# Fitting a minibinder to a mixed polar and nonpolar site

How does a small protein grip a surface where nonpolar side chains lie among arginines and aspartates? Covering the nonpolar groups is generally favorable, while covering a charge costs it its surrounding water unless a partner compensates. That is the problem posed by this site on an uncharacterized protein from the glnII region of Streptomyces viridochromogenes. Every structure and effect on binding described here comes from computation, not experiment.

Target sequence: MEIWINPACSKCRSAVQLLDAEGADYTVRRYLEDVPSEDEIRQVLDRLGLEPWDITRTQEAEAKELGVKEWARDASARDQWIKALAEHPKLIQRPIITADDGTAVVGRTDEAVRDALSR

Starting binder, 91 residues: SEEEKRLRRKPKEFKAELERIIKEIHKRVAKKYGGDINSKAFMREQIREGYKALEDFKKRYPDPKIAIALYKKGSTLEIEVVPKEKDDDDQ

Co-folded model of the target and the binder:
């Protein structure tokens, strides 16, 4: 199990505390310091079963400056979104938990974190 | 500004004090388990004691602008002290 963490985010801290309470074994990715490549972002999107616009924090100042809300949400713009996430990792929704079976979730609720543990 | 410099120094001071506390917990719990720091029982108790110490630390030194994270690293707990995000809600 791997978890992508921003320690400033309360959802990340809550997810880790729940994983610890359940005795889970996990590794931490500090994705704001160890920035994921476009290929890593493509892989995590495949594991999530989501599109890049589904995991973009559109309320961030960088997202507003880029105008991401005006971008198409389809195949024609998919690479544009992925590039933006790699260049602006603050835009990535967190935490992202890759379960032991190789699938992933966005662990923003206790239910989502427990679901990842069950996989 | 002096307040900006203080805010940069304060997370380092908090981290250092919490590292001292976590190191003391590690030593105490390791003695209880006869030096077996690889067991699930050791790790479970160290985690419980670490989060208890974190809650006590936050009560003793309350600061609404500071976030403190704990996570496992080998047989011990790593501490991260950072400024809180202004709004944790995700829109």

At the start, the binder's second helix sets I47 and Y51 against target D20. Along its first strand, A67 and A69 meet target R13, Y71 meets target I5 and V28, and K72 reaches target A24, D25 and Y26. E80 and V82 on the second strand rest on target P7, and loop residue E85 pairs with target R94.

Each candidate makes one or more swaps in the template, meaning the best design so far. Residues belong to the binder unless marked as the target's.

## I68->T

Q: What does I68->T do to affinity for the target?

A: It raises predicted affinity, and this candidate becomes the template. Both isoleucine and the more polar threonine only graze target R13 from the first strand, so the contacts do not explain the gain.

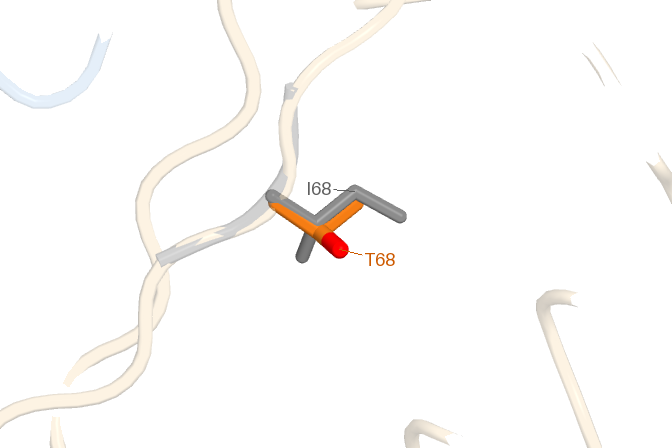
I68->T, with the old side chain gray and the new one orange; target residues, blue in close-ups, are too distant to appear here. Each close-up shows one of several predicted models, with close polar atoms joined by dashes; the text goes by what most predictions agree on, which may be fewer bonds.

## A67->Y

Q: Is the A67->Y candidate likely to gain or lose affinity?

A: Neither; predicted affinity holds, and the template stays. Tyrosine rests on target R13 as alanine did, but the binder shifts. K40 gains a salt bridge to target D25 while K72 loses its hydrogen bonds to the target backbone, changes that may offset each other.

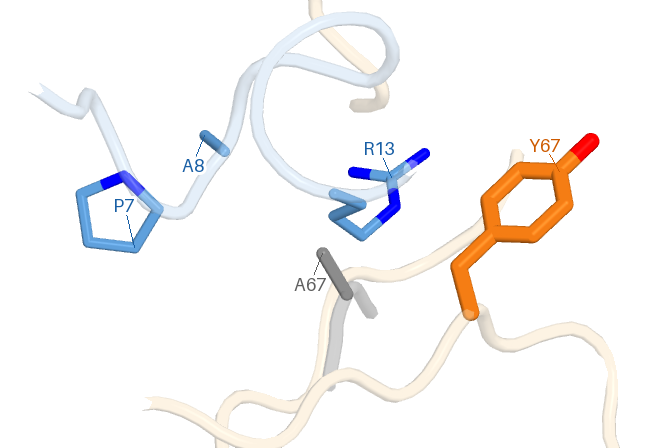
A67->Y beside target P7, A8 and R13.

## F14->Y, K72->P and T76->G

Q: Should the combination of F14->Y, K72->P and T76->G be avoided?

A: Yes, modelled binding drops, so it is set aside. Proline still touches target Y26 but loses the hydrogen bonds to target A24 and Y26. Positions 14 and 76 make no lasting target contact, although they could affect the fold, so no single swap takes the blame.

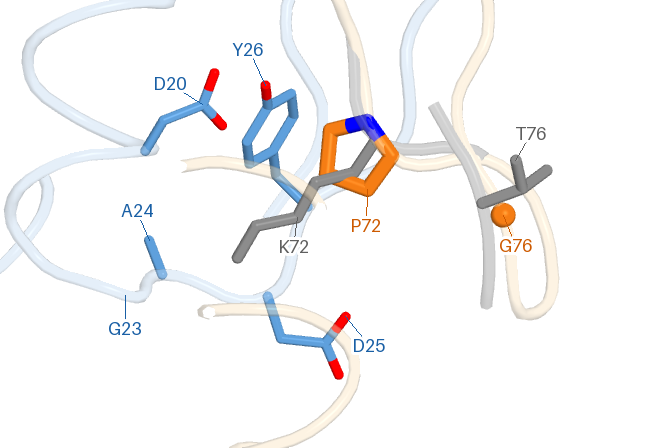
K72->P and T76->G, with target D20 and G23 through Y26.

## D90->L

Q: Will D90->L let the binder engage the target more strongly?

A: No, less strongly in the model, and the template stands. Near the binder's end, aspartate only skims target K11 and R108, whereas leucine lies against target R57, T58 and Q59. Meanwhile K72 loses its backbone hydrogen bond to target Y26, and E80 its packing against target R30. The tail's gains may come at the strands' expense.

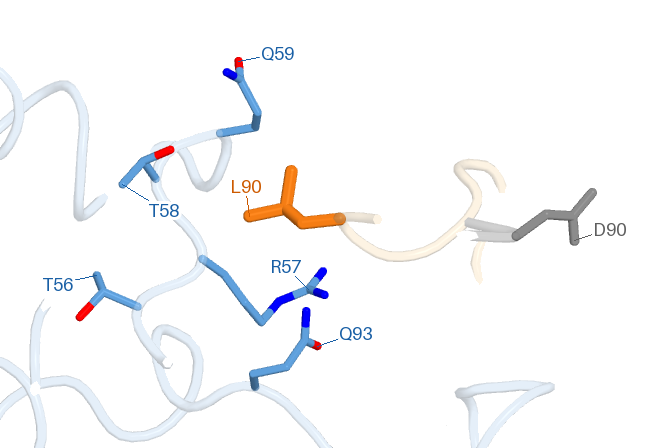
D90->L near target R57, T58, Q59 and Q93, with the old binder laid onto the new pose.

## Q46->Y, K72->R and T76->N

Q: Would the binder bind better or worse after Q46->Y, K72->R and T76->N?

A: Binding is expected to be similar, and none is kept. Arginine preserves lysine's charge and hydrogen bonds, also reaching the target G23 backbone and pairing with target D25. Positions 46 and 76 stay off the interface. Losses elsewhere, including Y71 against target V16, may cancel any benefit.

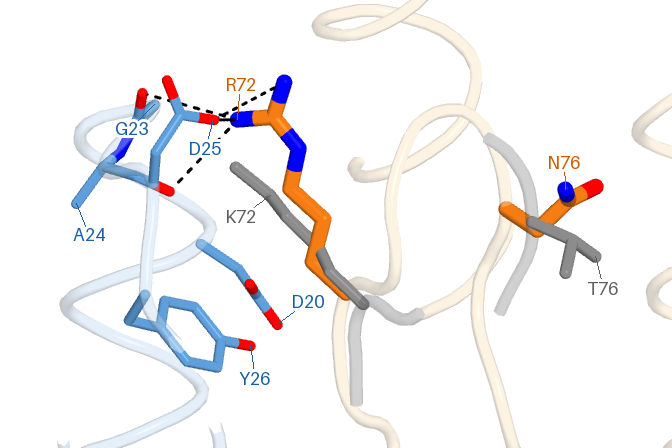
K72->R and T76->N, with target D20 and G23 through Y26.

## K5->R, T68->I and E80->L

Q: What happens to affinity with K5->R, T68->I and E80->L?

A: Computed affinity rises, and all three enter the template, restoring the original I68. On the second strand, L80 gives up glutamate's salt bridge to target R30 but lies against both target P7 and R30. Leucine plausibly suits the proline ring and arginine's hydrocarbon stem. Position 5 has no stable contact and 68 only grazes target R13, yet leucine's share is not isolated.

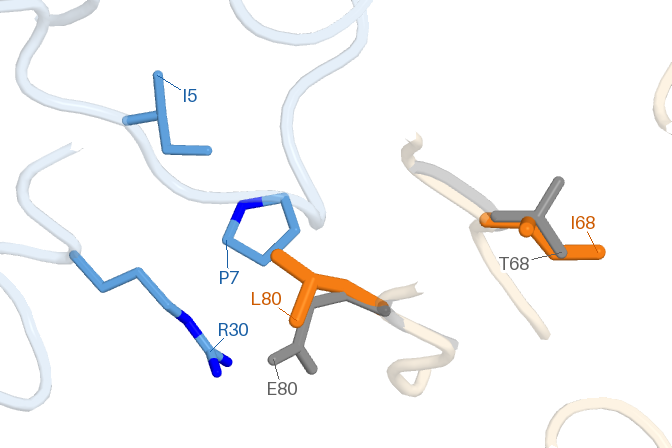
E80->L and T68->I, with target I5, P7 and R30.

## K72->P

Q: Is K72->P by itself likely to gain or lose affinity?

A: It is predicted to lose a great deal, and is discarded. Contact with target Y26 remains, but the salt bridge to target D25 and the hydrogen bonds to target A24 and Y26 disappear. Proline has neither a charge nor a backbone NH, which may be costly in this particular template.

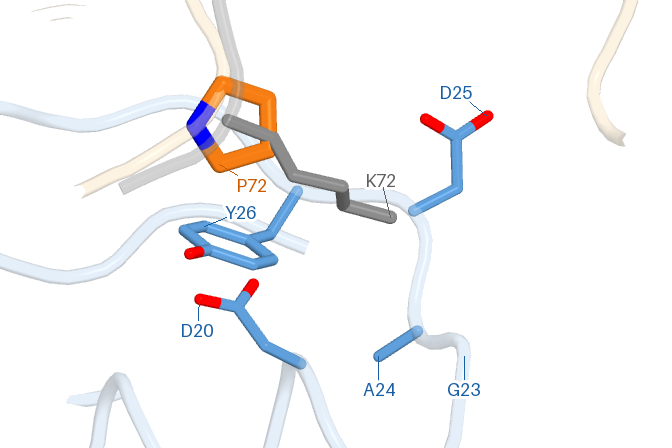
K72->P beside target D20, A24, D25 and Y26.

## K73->D

Q: Is K73->D a swap to avoid?

A: Yes, predicted binding falls, so K73 stays. Neither residue holds a target contact, leaving the cause unclear. Aspartate generally favors strands less than lysine does and may unsettle this one; elsewhere, I47 leaves target D20.

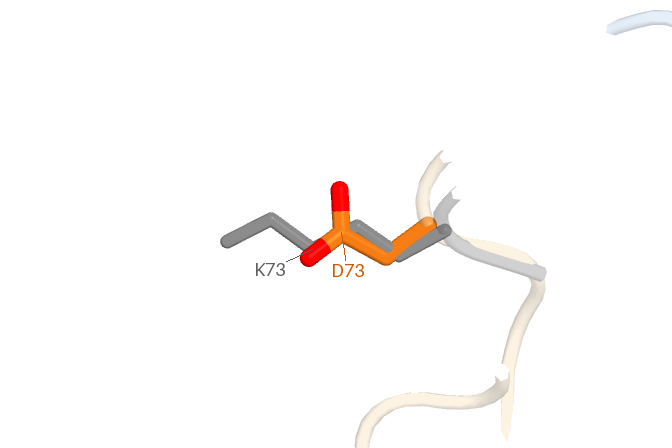
K73->D, with no target residue near enough to draw.

## D90->Y

Q: Will the binder hold the target more strongly with D90->Y?

A: No, about as strongly by prediction, so the template is unchanged. Like aspartate, tyrosine makes only glancing contact, here with target R108. Neighboring Q91 gains hydrogen bonds to target R57 and Q59 without evident benefit.

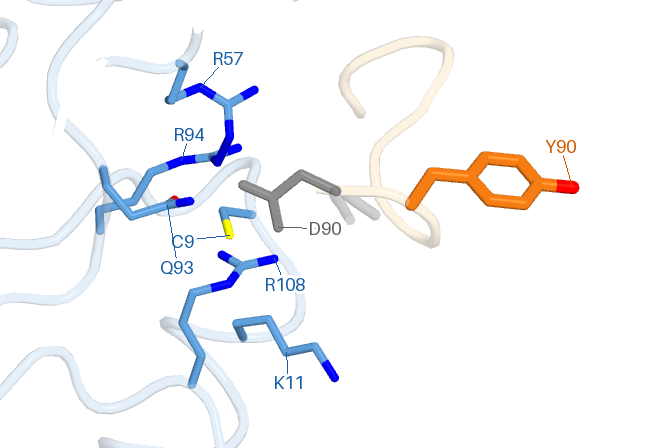
D90->Y with target K11, R57, Q93 and R108.

## Y71->L, P83->I and D89->E

Q: Would binding be better or worse after Y71->L, P83->I and D89->E?

A: Probably worse, according to the model, and the swaps are dropped. Tyrosine lies against target Y26 and V28, while leucine meets target I5 and V16 instead, and K72 loses its backbone hydrogen bond to target Y26. Position 83 still only brushes target A8, and 89 has no settled partner. The aromatic ring may help seat the strand, though it is not tested alone.

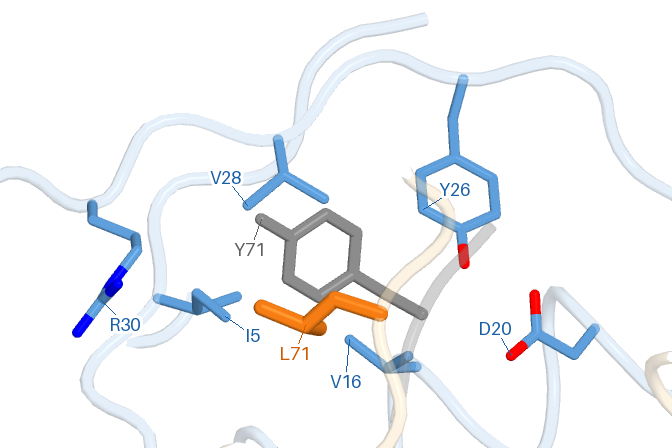
Y71->L among target I5, V16, Y26 and V28.

## A69->L

Q: How does A69->L affect affinity?

A: It raises predicted affinity and joins the template. From the first strand, alanine's methyl group reaches only target R13. Leucine keeps that contact and extends to target I5, P7 and V16. The likely reason for the gain is that the longer side chain covers a nonpolar patch that alanine cannot reach.

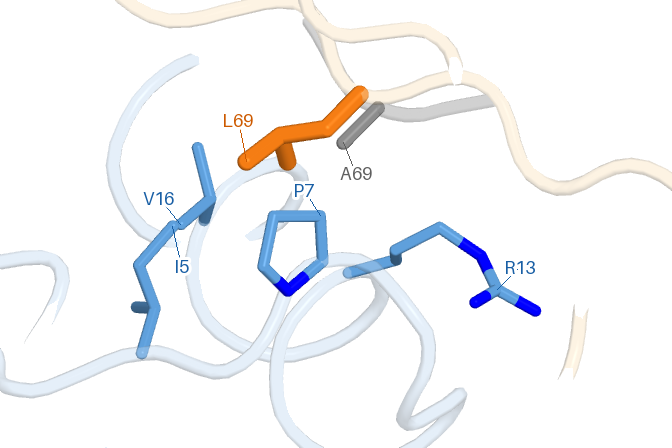
A69->L among target I5, P7, R13 and V16.

## Y51->N, L80->Y and D88->G

Q: Is a candidate with Y51->N, L80->Y and D88->G likely to gain or lose affinity?

A: Neither is predicted, and the template stays. The shorter N51 loses tyrosine's contacts with target Q17 and D20, while Y80 adds target I5 and E33 to leucine's partners. G88 trades a salt bridge with target R94 for backbone hydrogen bonds to target R57 and R94. Gains and losses may be masking each other.

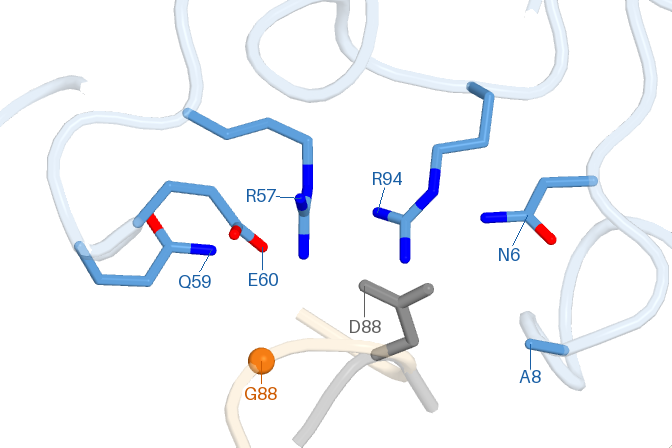
D88->G near target R57, Q59, E60 and R94.

## A67->W, V82->I and D89->Y

Q: Should A67->W, V82->I and D89->Y together be avoided?

A: Yes, computed binding drops sharply, and none is carried forward. W67 still meets target R13, and I82 target P7 and A8. Position 89 moves from target S10 to target A8, R57 and R94, while E85 loses its packing on target A8 and I47 leaves target D20. Added bulk may disturb the fit, but the contacts identify no single culprit.

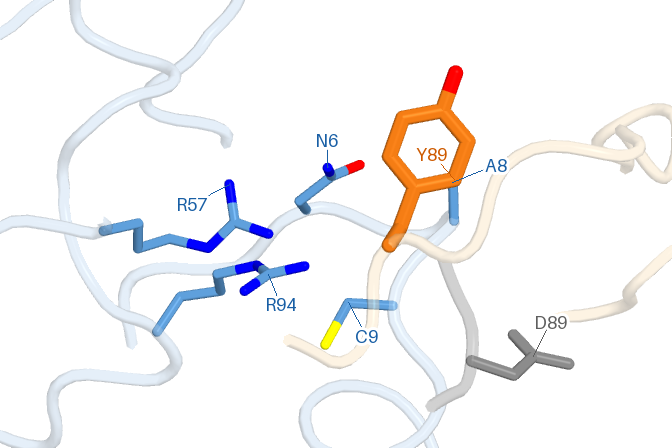
D89->Y near target A8, R57 and R94, with the old binder superimposed on the new pose.

## K12->R

Q: Will K12->R make the binder engage more strongly?

A: No, modelled binding is about the same, and K12 remains. This first-helix position keeps its positive charge and has no lasting target contact with either side chain.

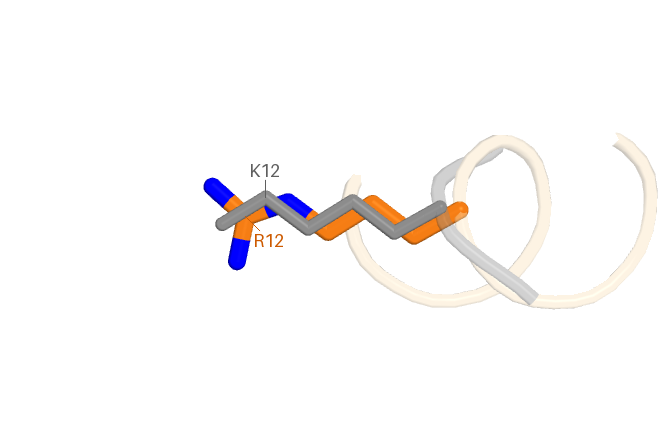
K12->R, with no target residue close enough to show.

## K72->G

Q: Would the binder do better or worse after K72->G?

A: Worse, by prediction, so the template keeps lysine. Glycine scarcely reaches target Y26 and loses the hydrogen bonds to target A24 and Y26 and the salt bridge to target D25. Y71 also leaves target Y26. Having no side chain and more backbone freedom may loosen this part of the strand.

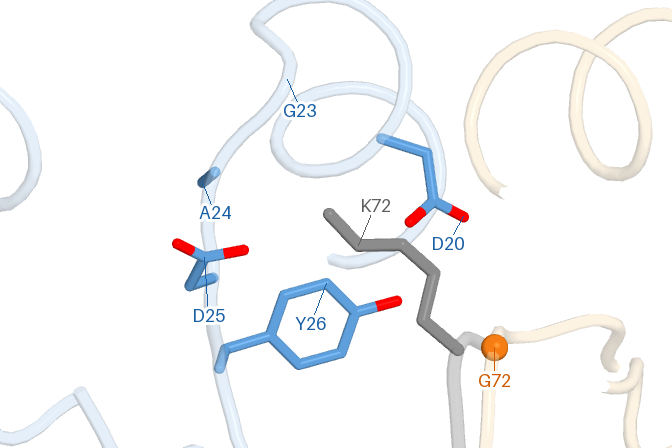
K72->G beside target D20, A24, D25 and Y26.

## Y61->H, L70->M and K72->P

Q: What do Y61->H, L70->M and K72->P do to affinity?

A: They raise predicted affinity slightly, giving a new template. Proline again gives up lysine's polar bonds, but now rests against target D20 as well as target Y26. Loop position 61 stays off the interface, and M70, like leucine, only skims target V16 and D20. The accompanying swaps or the earlier L69 may let proline sit differently, though the contacts do not fully explain the reversal.

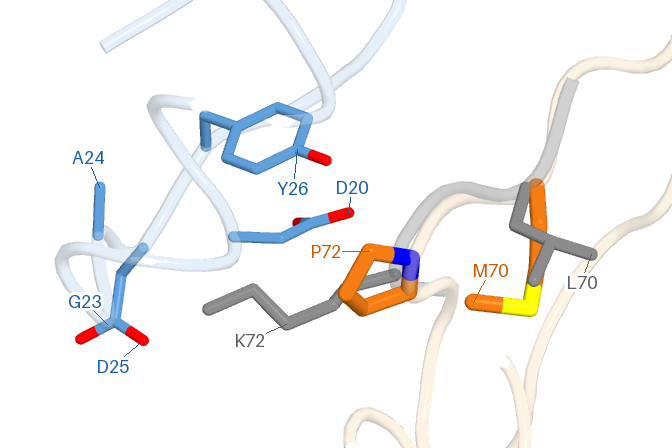
K72->P and L70->M, with target D20 and G23 through Y26.

## E85->Y

Q: Is E85->Y likely to gain or lose affinity?

A: Affinity is expected to hold, and E85 stays. Glutamate hydrogen-bonds to target N6, touches target A8 and pairs with target R94; tyrosine keeps none of this. New loop contacts, including K84 with target A8 and D88 with target R94, may compensate.

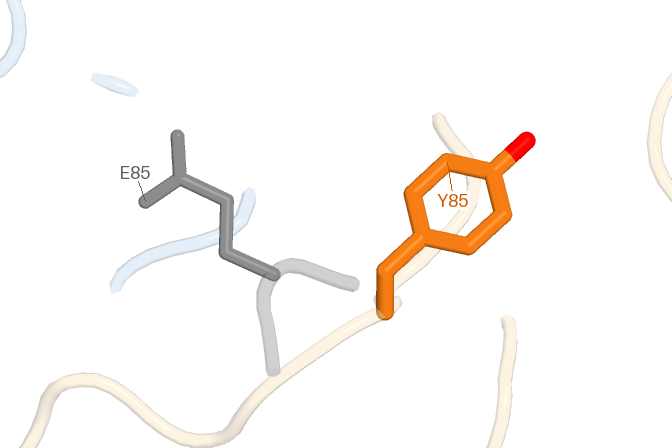
E85->Y, with the old binder laid onto the new pose and no target residue near enough to draw.

## The resulting design

The best design overall carries K5->R, Y61->H, A69->L, L70->M, K72->P and E80->L. It is predicted to bind far better than the start, and its interface is modelled with confidence.

Final sequence: SEEERRLRRKPKEFKAELERIIKEIHKRVAKKYGGDINSKAFMREQIREGYKALEDFKKRHPDPKIAILMYPKGSTLEILVVPKEKDDDDQ

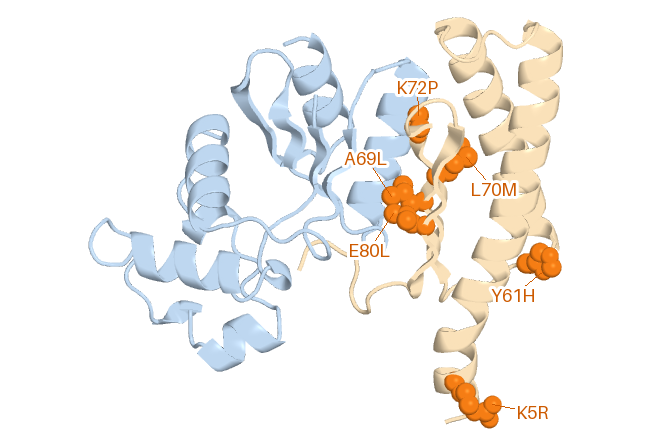
The final complex, with the target pale blue, the binder pale orange and side chains that differ from the start as orange spheres.

## What this target wants from a binder

The predictions favor nonpolar side chains on the binder's strands. The clearest case is leucine at 69, which finally covers target P7, R13 and V16. With less direct support, they favor leucine at 80 against target P7 and R30, and tyrosine at 71 against target Y26 and V28. V82 on target P7 and A8, and helical Y51 on target Q17 and D20, complete the main contact surface. Alanine suffices at 67.

Position 72 appears to need a side chain that rests on target Y26. Lysine and arginine do so while adding polar bonds. Glycine is disfavored, and proline is risky, appearing in a slight predicted gain in one setting and a large loss in another.

The predictions also discourage aspartate at 73, leucine at 90, and enlarging 67, 82 and 89 together. The tail supplies polar contacts through E85 and D88, but its partners change readily, and extra contacts there are a poor guide to predicted affinity.